User: I want to learn what makes a nanobody better against one target, an acetyltransferase of the GNAT family from Halomicrobium. These are the starting sequences, numbered sequentially along each chain.
Target: MVTVRPAEHGDVPAIQRVARETWHAAYDAVLGPEAVDATVEEWYADSVVADGVTNDATAYLVAVDDGVVGYAFGGQIEADLASLSAIYVQPDRWGAGIGHRLFVALTDRLRERGRERLQIRVLAANDRARTFYERHGATLVDRQQITLADVPVDEVTYERPL
Starting nanobody: EVQLVESGGGLVQPGGSLRLSCAASGFNFNWFVMAWFRQAPGKEREFVAESARNKPPNYGASVVGRFTMSRDDSKNTVYLQMNSLRAEDTAVYYCAARAKWYFGKRYDYWGQGTLVTVSS
How does the starting design sit?

Reply: Mostly through CDR3. The binder's F103 lies against the target's W23 and W43, and W101 covers the target's F73. Y102 rests on the target's I77, S83 and R121 and hydrogen-bonds to the backbone of Q119. R106 pairs with the target's acids D142 and E155, though it also sits near R121, a like charge. D108 forms a salt bridge with that R121, and Y109 packs on I77 and hydrogen-bonds to E78. From CDR1, W31 packs on the target's A57. All of this, structures and binding outcomes alike, is estimated by computation; none of it has been measured.

User: Take W31F with Y102E as the first candidate. If the pair were adopted, would it be worth keeping for binding purposes?

Reply: No, binding is predicted to decline, so the starting design stands. W31 had packed on the target's A57, and Y102 on I77, S83 and R121. The model finds no reliable placement for the variant, so there are no new contacts to compare. A plausible reason is that glutamate gives up the aromatic surface Y102 offered, but the two substitutions can't be separated.

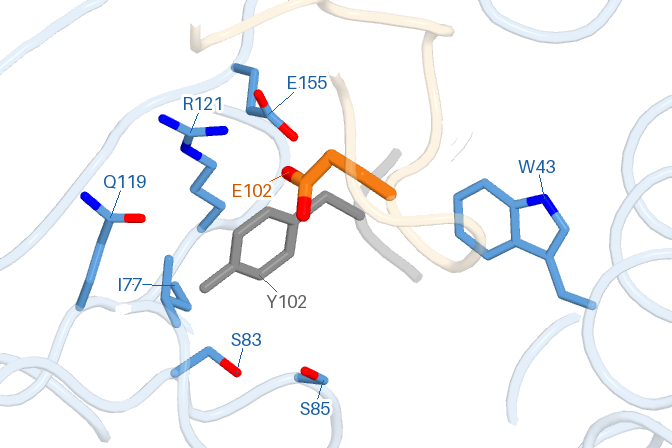
Y102E, with the variant laid onto the earlier design's pose: old side chain gray, new one orange, and the target's W43, I77, S83, S85, Q119, R121 and E155 blue. These views use one predicted model apiece and draw its polar contacts as dashes; the discussion ignores those that don't recur across predictions.

User: What's the likely effect of W101K together with F103N?

Reply: Likely a large loss in binding, by prediction, and neither is kept. The starting W101 packs on the target's F73, and F103 on W23 and W43. The variant's position can't be modelled with confidence. Both substitutions replace an aromatic ring with a polar side chain opposite aromatic target residues, which probably suits that surface poorly. How much each contributes is unknown.

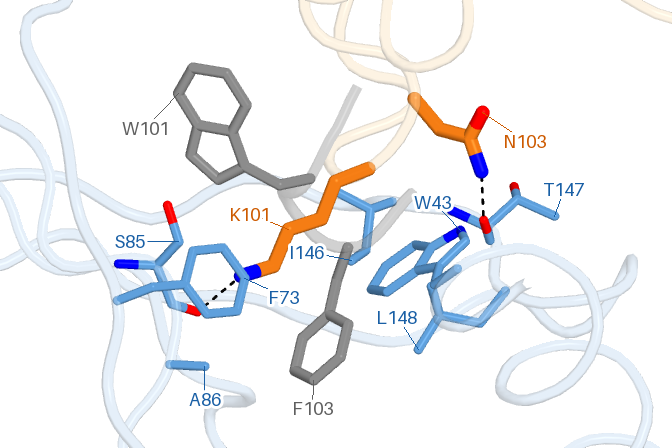
W101K and F103N, with the target's W43, F73, S85, A86, I146, T147 and L148.

User: What's the verdict on F103H alone?

Reply: Unfavourable, with weaker binding predicted; F103 stays. H103 still packs on the target's W43, adds F73, and its backbone hydrogen-bonds to W43, but contact with W23 goes. Nearby, the binder's W101 gains I77, while Y102 loses S83 and Y109 loses I77. Histidine's smaller, more polar ring may simply be a poorer partner for the target's tryptophans.

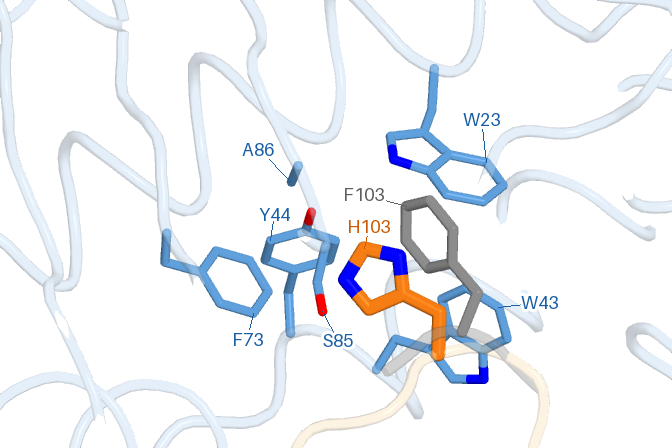
F103H, with the old binder laid onto the new pose and the target's W23, W43, Y44, F73, S85 and A86.

User: Does F103L with R106D reduce binding to the target?

Reply: Yes, the prediction is that it reduces it greatly, and the best design so far is unchanged. F103 had packed on the target's two tryptophans, while R106 had paired with D142 and E155 and hydrogen-bonded to Q144. No trustworthy pose emerges for the variant. Aspartate would place a negative charge where the target already presents acids, a likely source of trouble, though F103L may contribute too.

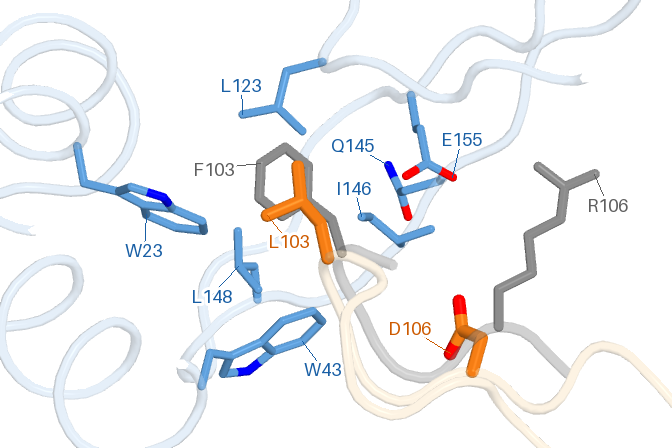
F103L and R106D, with the target's W23, W43, L123, Q145, I146, L148 and E155.

User: Would the W31N variant bind the target weaker than the best design so far, or stronger?

Reply: Stronger, most likely, according to the predictions, so N31 is carried forward. The tryptophan's packing on the target's A57 is replaced by a hydrogen bond to N55. This suggests that a small polar side chain suits this polar spot better than a bulky ring does.

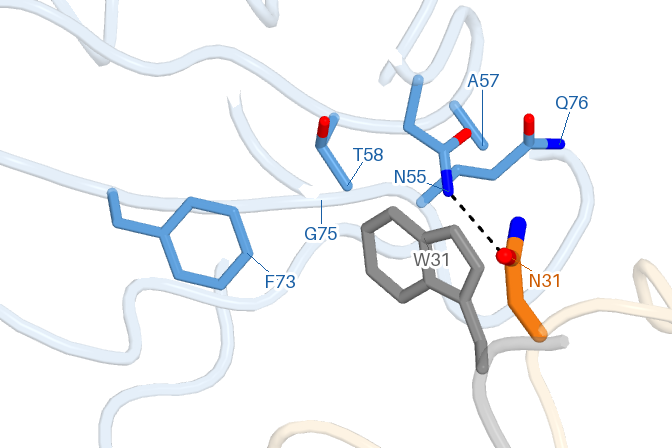
W31N, with the target's N55, A57, T58, F73, G75 and Q76.

User: On top of N31, consider F32M and G104S. Does the pair reduce the binder's affinity for the target?

Reply: No, predicted affinity seems steady, and without a gain the pair isn't adopted. F32 had packed on the target's I77, whereas M32 makes no lasting contact. G104 made only slight contact, but S104 packs on I146 and hydrogen-bonds to E155. The losses at one position may offset the gains at the other.

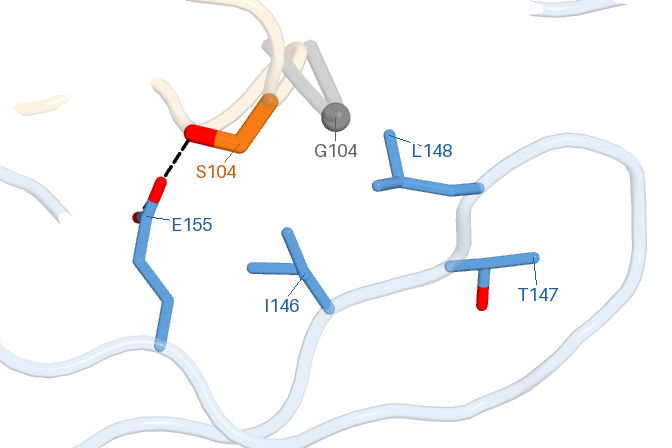
G104S, with the target's I146, T147, L148 and E155.

User: If F103Y and Y109V were adopted, would they be worth keeping for binding purposes?

Reply: No, binding is predicted to decline sharply, and both are dropped. F103 packs on the target's W23 and W43; Y109 packs on I77 and E78 and hydrogen-bonds to E78. The variant's pose is too uncertain to read. Valine's side chain can't form that hydrogen bond, which may matter, but this candidate doesn't show which substitution does the harm.

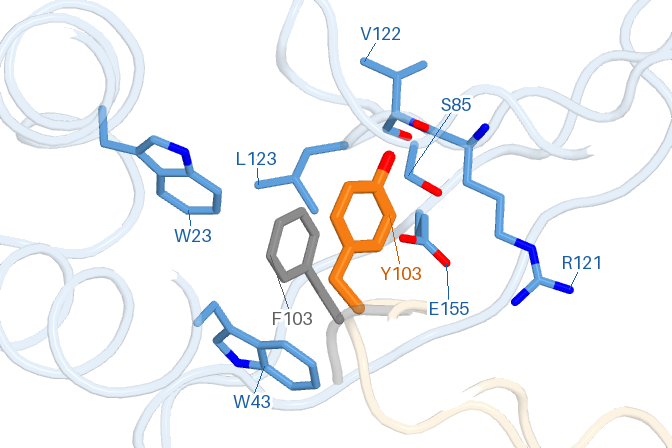
F103Y, with the variant laid onto the earlier design's pose and the target's W23, W43, S85, R121, V122, L123 and E155.

User: What's the likely effect of K100L with Y109W?

Reply: Likely a large loss in binding, as modelled, so K100 and Y109 remain. In the best design so far, K100 forms a salt bridge with the target's D51, and Y109 contacts I77 and E78. Again the variant has no dependable pose. Leucine has no charge to offer D51, which is one probable cost; the tryptophan's share is unclear.

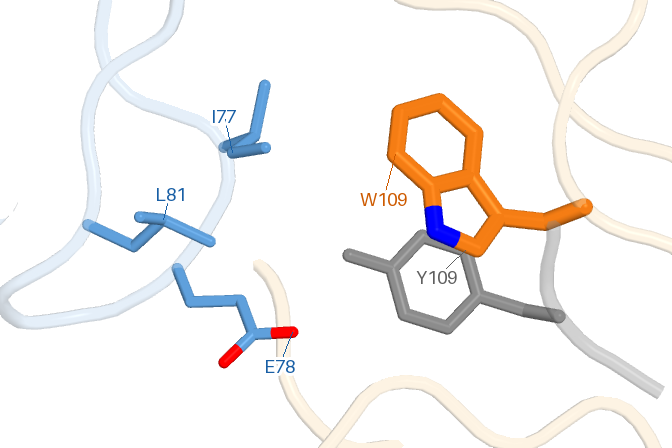
Y109W, with the target's I77, E78 and L81.

User: What's the verdict on Y102W by itself?

Reply: Neutral: predicted binding is about the same, and Y102 stays. W102 keeps the packing on the target's I77, S83 and R121 and adds S85, but the hydrogen bond to Q119 disappears, as does one from the binder's W101 to S85. Another large aromatic seems able to fill this place, with gains and losses roughly balancing.

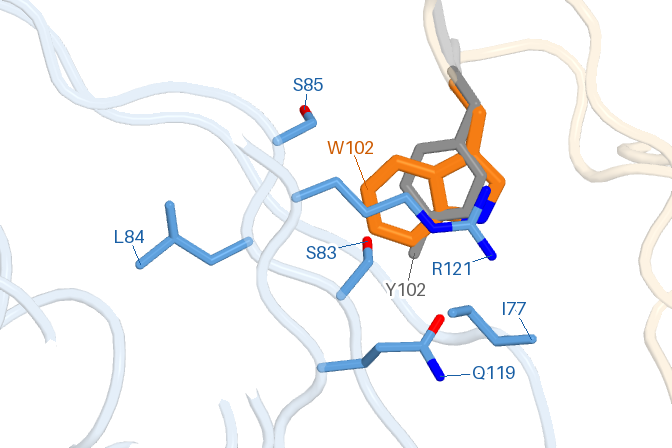
Y102W, with the target's I77, S83, L84, S85, Q119 and R121.

User: Does Y102F with F103I reduce binding to the target?

Reply: Yes, it is predicted to reduce it severely, and neither is kept. Y102 had packed on the target's I77, S83 and R121 and hydrogen-bonded to Q119, and F103 had packed on W23 and W43. The model can't place the variant convincingly. Phenylalanine lacks the tyrosine's hydroxyl and isoleucine lacks a ring, so either could be costly.

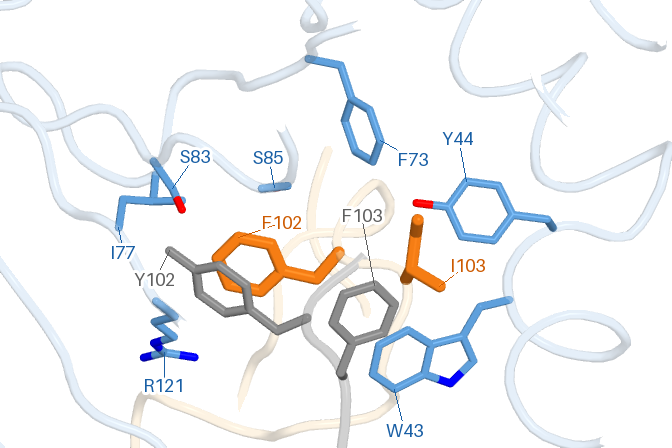
Y102F and F103I, with the target's W43, Y44, F73, I77, S83, S85 and R121.

User: Would the F103M variant bind the target weaker than the best design so far, or stronger?

Reply: Weaker, most likely, on the predictions, so F103 stays. M103 packs on the target's W43, Y44, F73 and S85 but leaves W23. W101 gains G74, yet three polar contacts vanish: N31 to N55, K100 to D51, and W101 to S83. A flexible, non-aromatic chain may hold this part of CDR3 less well.

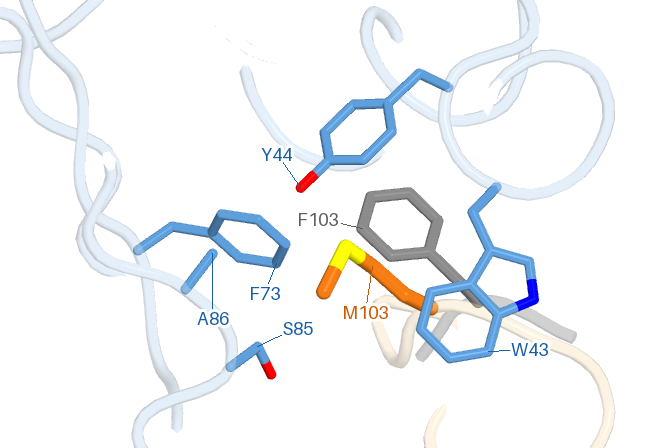
F103M, with the old binder laid onto the new pose and the target's W43, Y44, F73, S85 and A86.

User: Back in CDR1, does N28I with F32M reduce the binder's affinity for the target?

Reply: No, predicted affinity seems to increase, and both substitutions are carried forward. N28 had only grazed the target's A57 and I77. I28 packs on Q76 and I77, and its backbone hydrogen-bonds with the backbone of I77. M32 loses F32's packing on I77, while N31 now hydrogen-bonds to the backbone of Q76. The new contacts favour isoleucine's greasy side chain as the likelier source of the gain, but the pair was tried together.

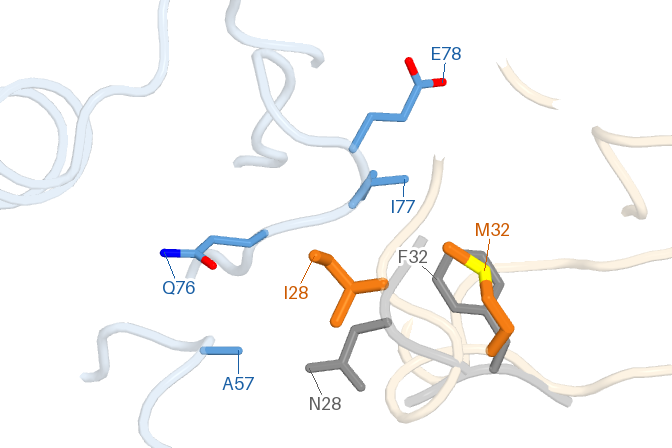
N28I and F32M, with the target's A57, Q76, I77 and E78.

User: If F27L and F103Y were adopted, would they be worth keeping for binding purposes?

Reply: Yes, binding is predicted to improve, and L27 and Y103 join the best design so far. Position 27 only skims the target's I77 and E78 before and after. Y103 keeps W43 and L148, gives up W23 and gains I146. Y102 moves as well, trading I77, S83 and Q119 for packing and a hydrogen bond on E155, and W101 gains I77. Tyrosine keeps the large ring, which may be why it is tolerated here. The contacts don't settle which substitution brings the gain.

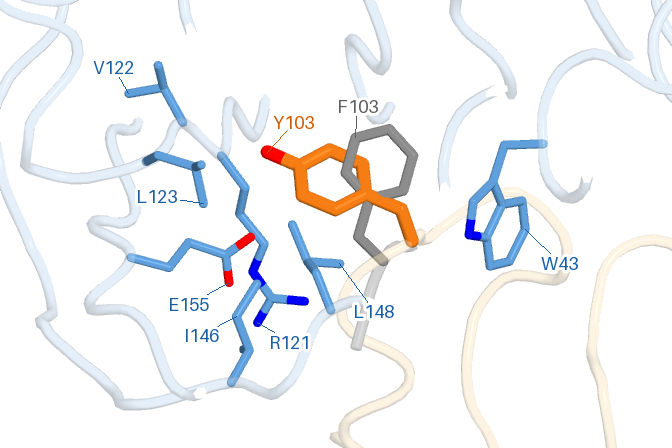
F103Y, with the target's W43, R121, V122, L123, I146, L148 and E155.

User: In this new setting, what's the likely effect of Y102W with G104S?

Reply: Likely a loss in binding, by prediction, so Y102 and G104 stay. W102 packs on the target's S83 and R121 but loses Y102's contacts with E155, including the hydrogen bond. S104 packs on I146 and makes its own hydrogen bond to E155. R106 gains D142 and Q144, but loses I146 and ends up near the like-charged R121. That crowding of positive charge may weigh against the pair.

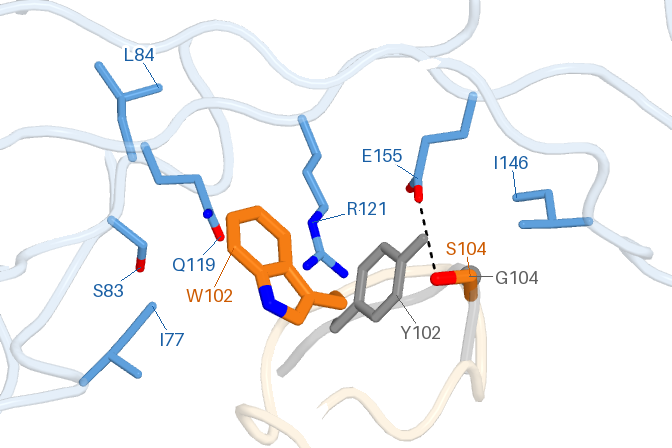
Y102W and G104S, with the target's I77, S83, L84, Q119, R121, I146 and E155.

User: What's the verdict on K100F with Y109K?

Reply: Unfavourable, with far weaker binding predicted; neither is adopted. F100 gives up the salt bridge to the target's D51 and packs on N55 and A57. K109 swaps Y109's packing and hydrogen bond for a salt bridge with E78. The whole pose shifts, and the binder's K55 now reaches D51. W101 loses its packing on T58 and S85, so the new charge pairs probably don't repay the lost aromatic contact.

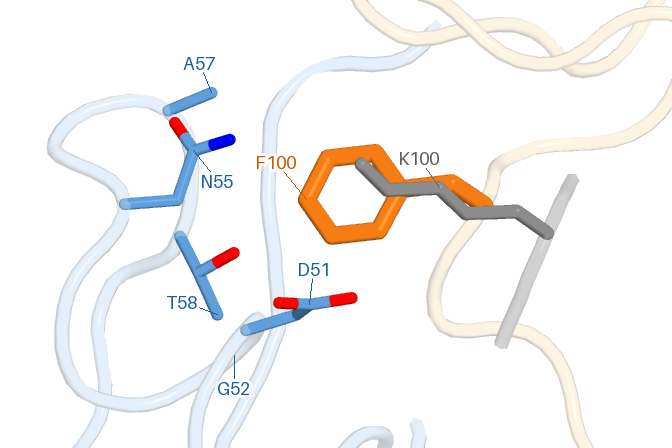
K100F, with the target's D51, G52, N55, A57 and T58.

User: Does I28G with N31K reduce binding to the target?

Reply: Yes, it is predicted to reduce it greatly, and I28 and N31 are retained. I28 had packed on the target's Q76, I77 and E78; G28 holds no steady contact. K31 packs on A57 but loses N31's hydrogen bond to the backbone of Q76. The pose moves, and K100 loses D51. Glycine has no side chain to pack, a likely part of the loss.

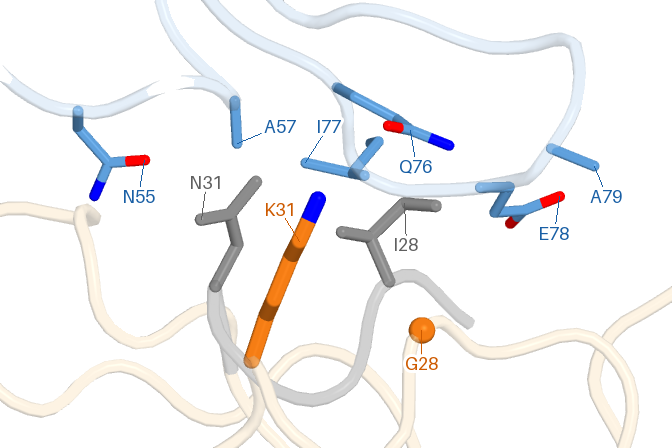
N31K and I28G, with the target's N55, A57, Q76, I77, E78 and A79.

User: Would the variant with N31F and Y103F bind the target weaker than the best design so far, or stronger?

Reply: Weaker, most likely, as computed, so N31 and Y103 stay. F31 packs widely, on the target's A57, T58, G75, Q76 and I77, but loses the hydrogen bond to Q76. F103 returns to W23 and W43 and leaves I146 and L148, while Y102 drops its hydrogen bond to E155. More packing at position 31 evidently isn't enough, and the contacts don't fully explain why.

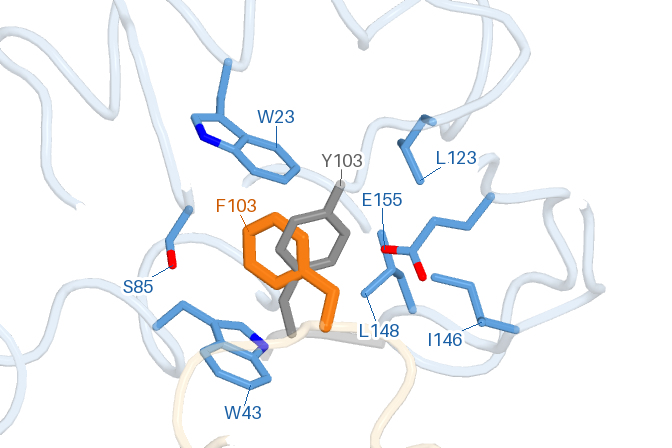
Y103F, with the target's W23, W43, S85, L123, I146, L148 and E155.

User: Does R106K with Y109F reduce the binder's affinity for the target?

Reply: Yes, predicted affinity seems to decrease, and neither is kept. K106 still packs on the target's Q144 and I146 but loses R106's hydrogen bond to the backbone of Q145. F109 packs on I77 but no longer contacts E78. Phenylalanine has no hydroxyl to hydrogen-bond with, so a lost polar contact at each position is the likeliest explanation.

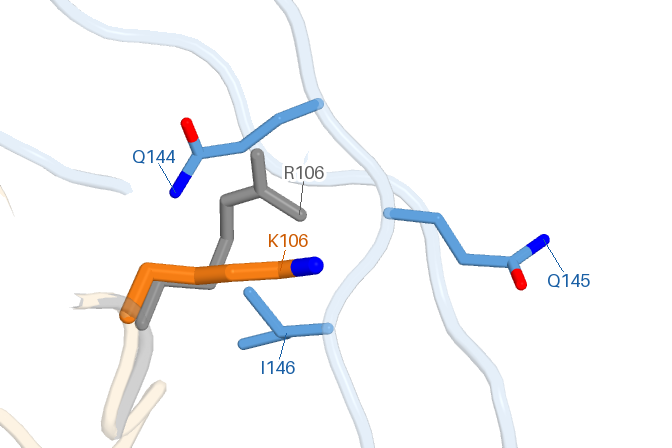
R106K, with the target's Q144, Q145 and I146.

User: Which design comes out on top?

Reply: The one carrying F27L, N28I, W31N, F32M and F103Y, which is predicted to bind far better than the starting design.
Final nanobody: EVQLVESGGGLVQPGGSLRLSCAASGLIFNNMVMAWFRQAPGKEREFVAESARNKPPNYGASVVGRFTMSRDDSKNTVYLQMNSLRAEDTAVYYCAARAKWYYGKRYDYWGQGTLVTVSS

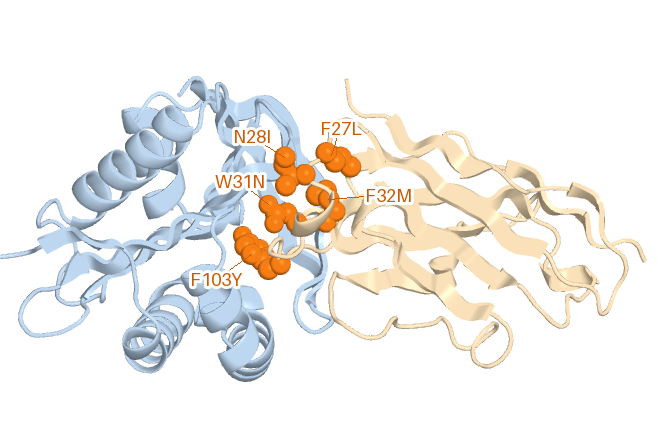
The whole final complex, target pale blue and binder pale orange, with the side chains that differ from the start as orange spheres.

User: So what does this target want from a binder?

Reply: The predictions favor a CDR3 rich in aromatics, framed by well-placed charges. W101 sits at the centre, on the target's T58, F73, G75, Q76, I77 and S85; its only replacement, lysine, came with F103N and did badly. Position 103 wants a large ring against W43: histidine and methionine each lose alone, and tyrosine does well in the final setting, though it arrived with F27L. Position 102 also suits a large aromatic, with tyrosine the safer choice once it reaches E155.

Around these, keep K100 for D51, K105 for E42, R106 for the Q144 to I146 stretch, and D108 for R121. K105 and D108 were never varied, so their value is inferred from contacts alone. Keep Y109 for E78: valine, tryptophan, lysine and phenylalanine all accompanied losses, though always beside another substitution.

In CDR1, the predictions favor a greasy residue at 28, where isoleucine meets Q76 and I77, and a small polar one at 31, where asparagine beat tryptophan outright. Avoid glycine at 28, bulk or positive charge at 31, an acid at 106, and small or polar replacements for the CDR3 aromatics. Several of these warnings rest on paired substitutions, so they are leanings rather than rules.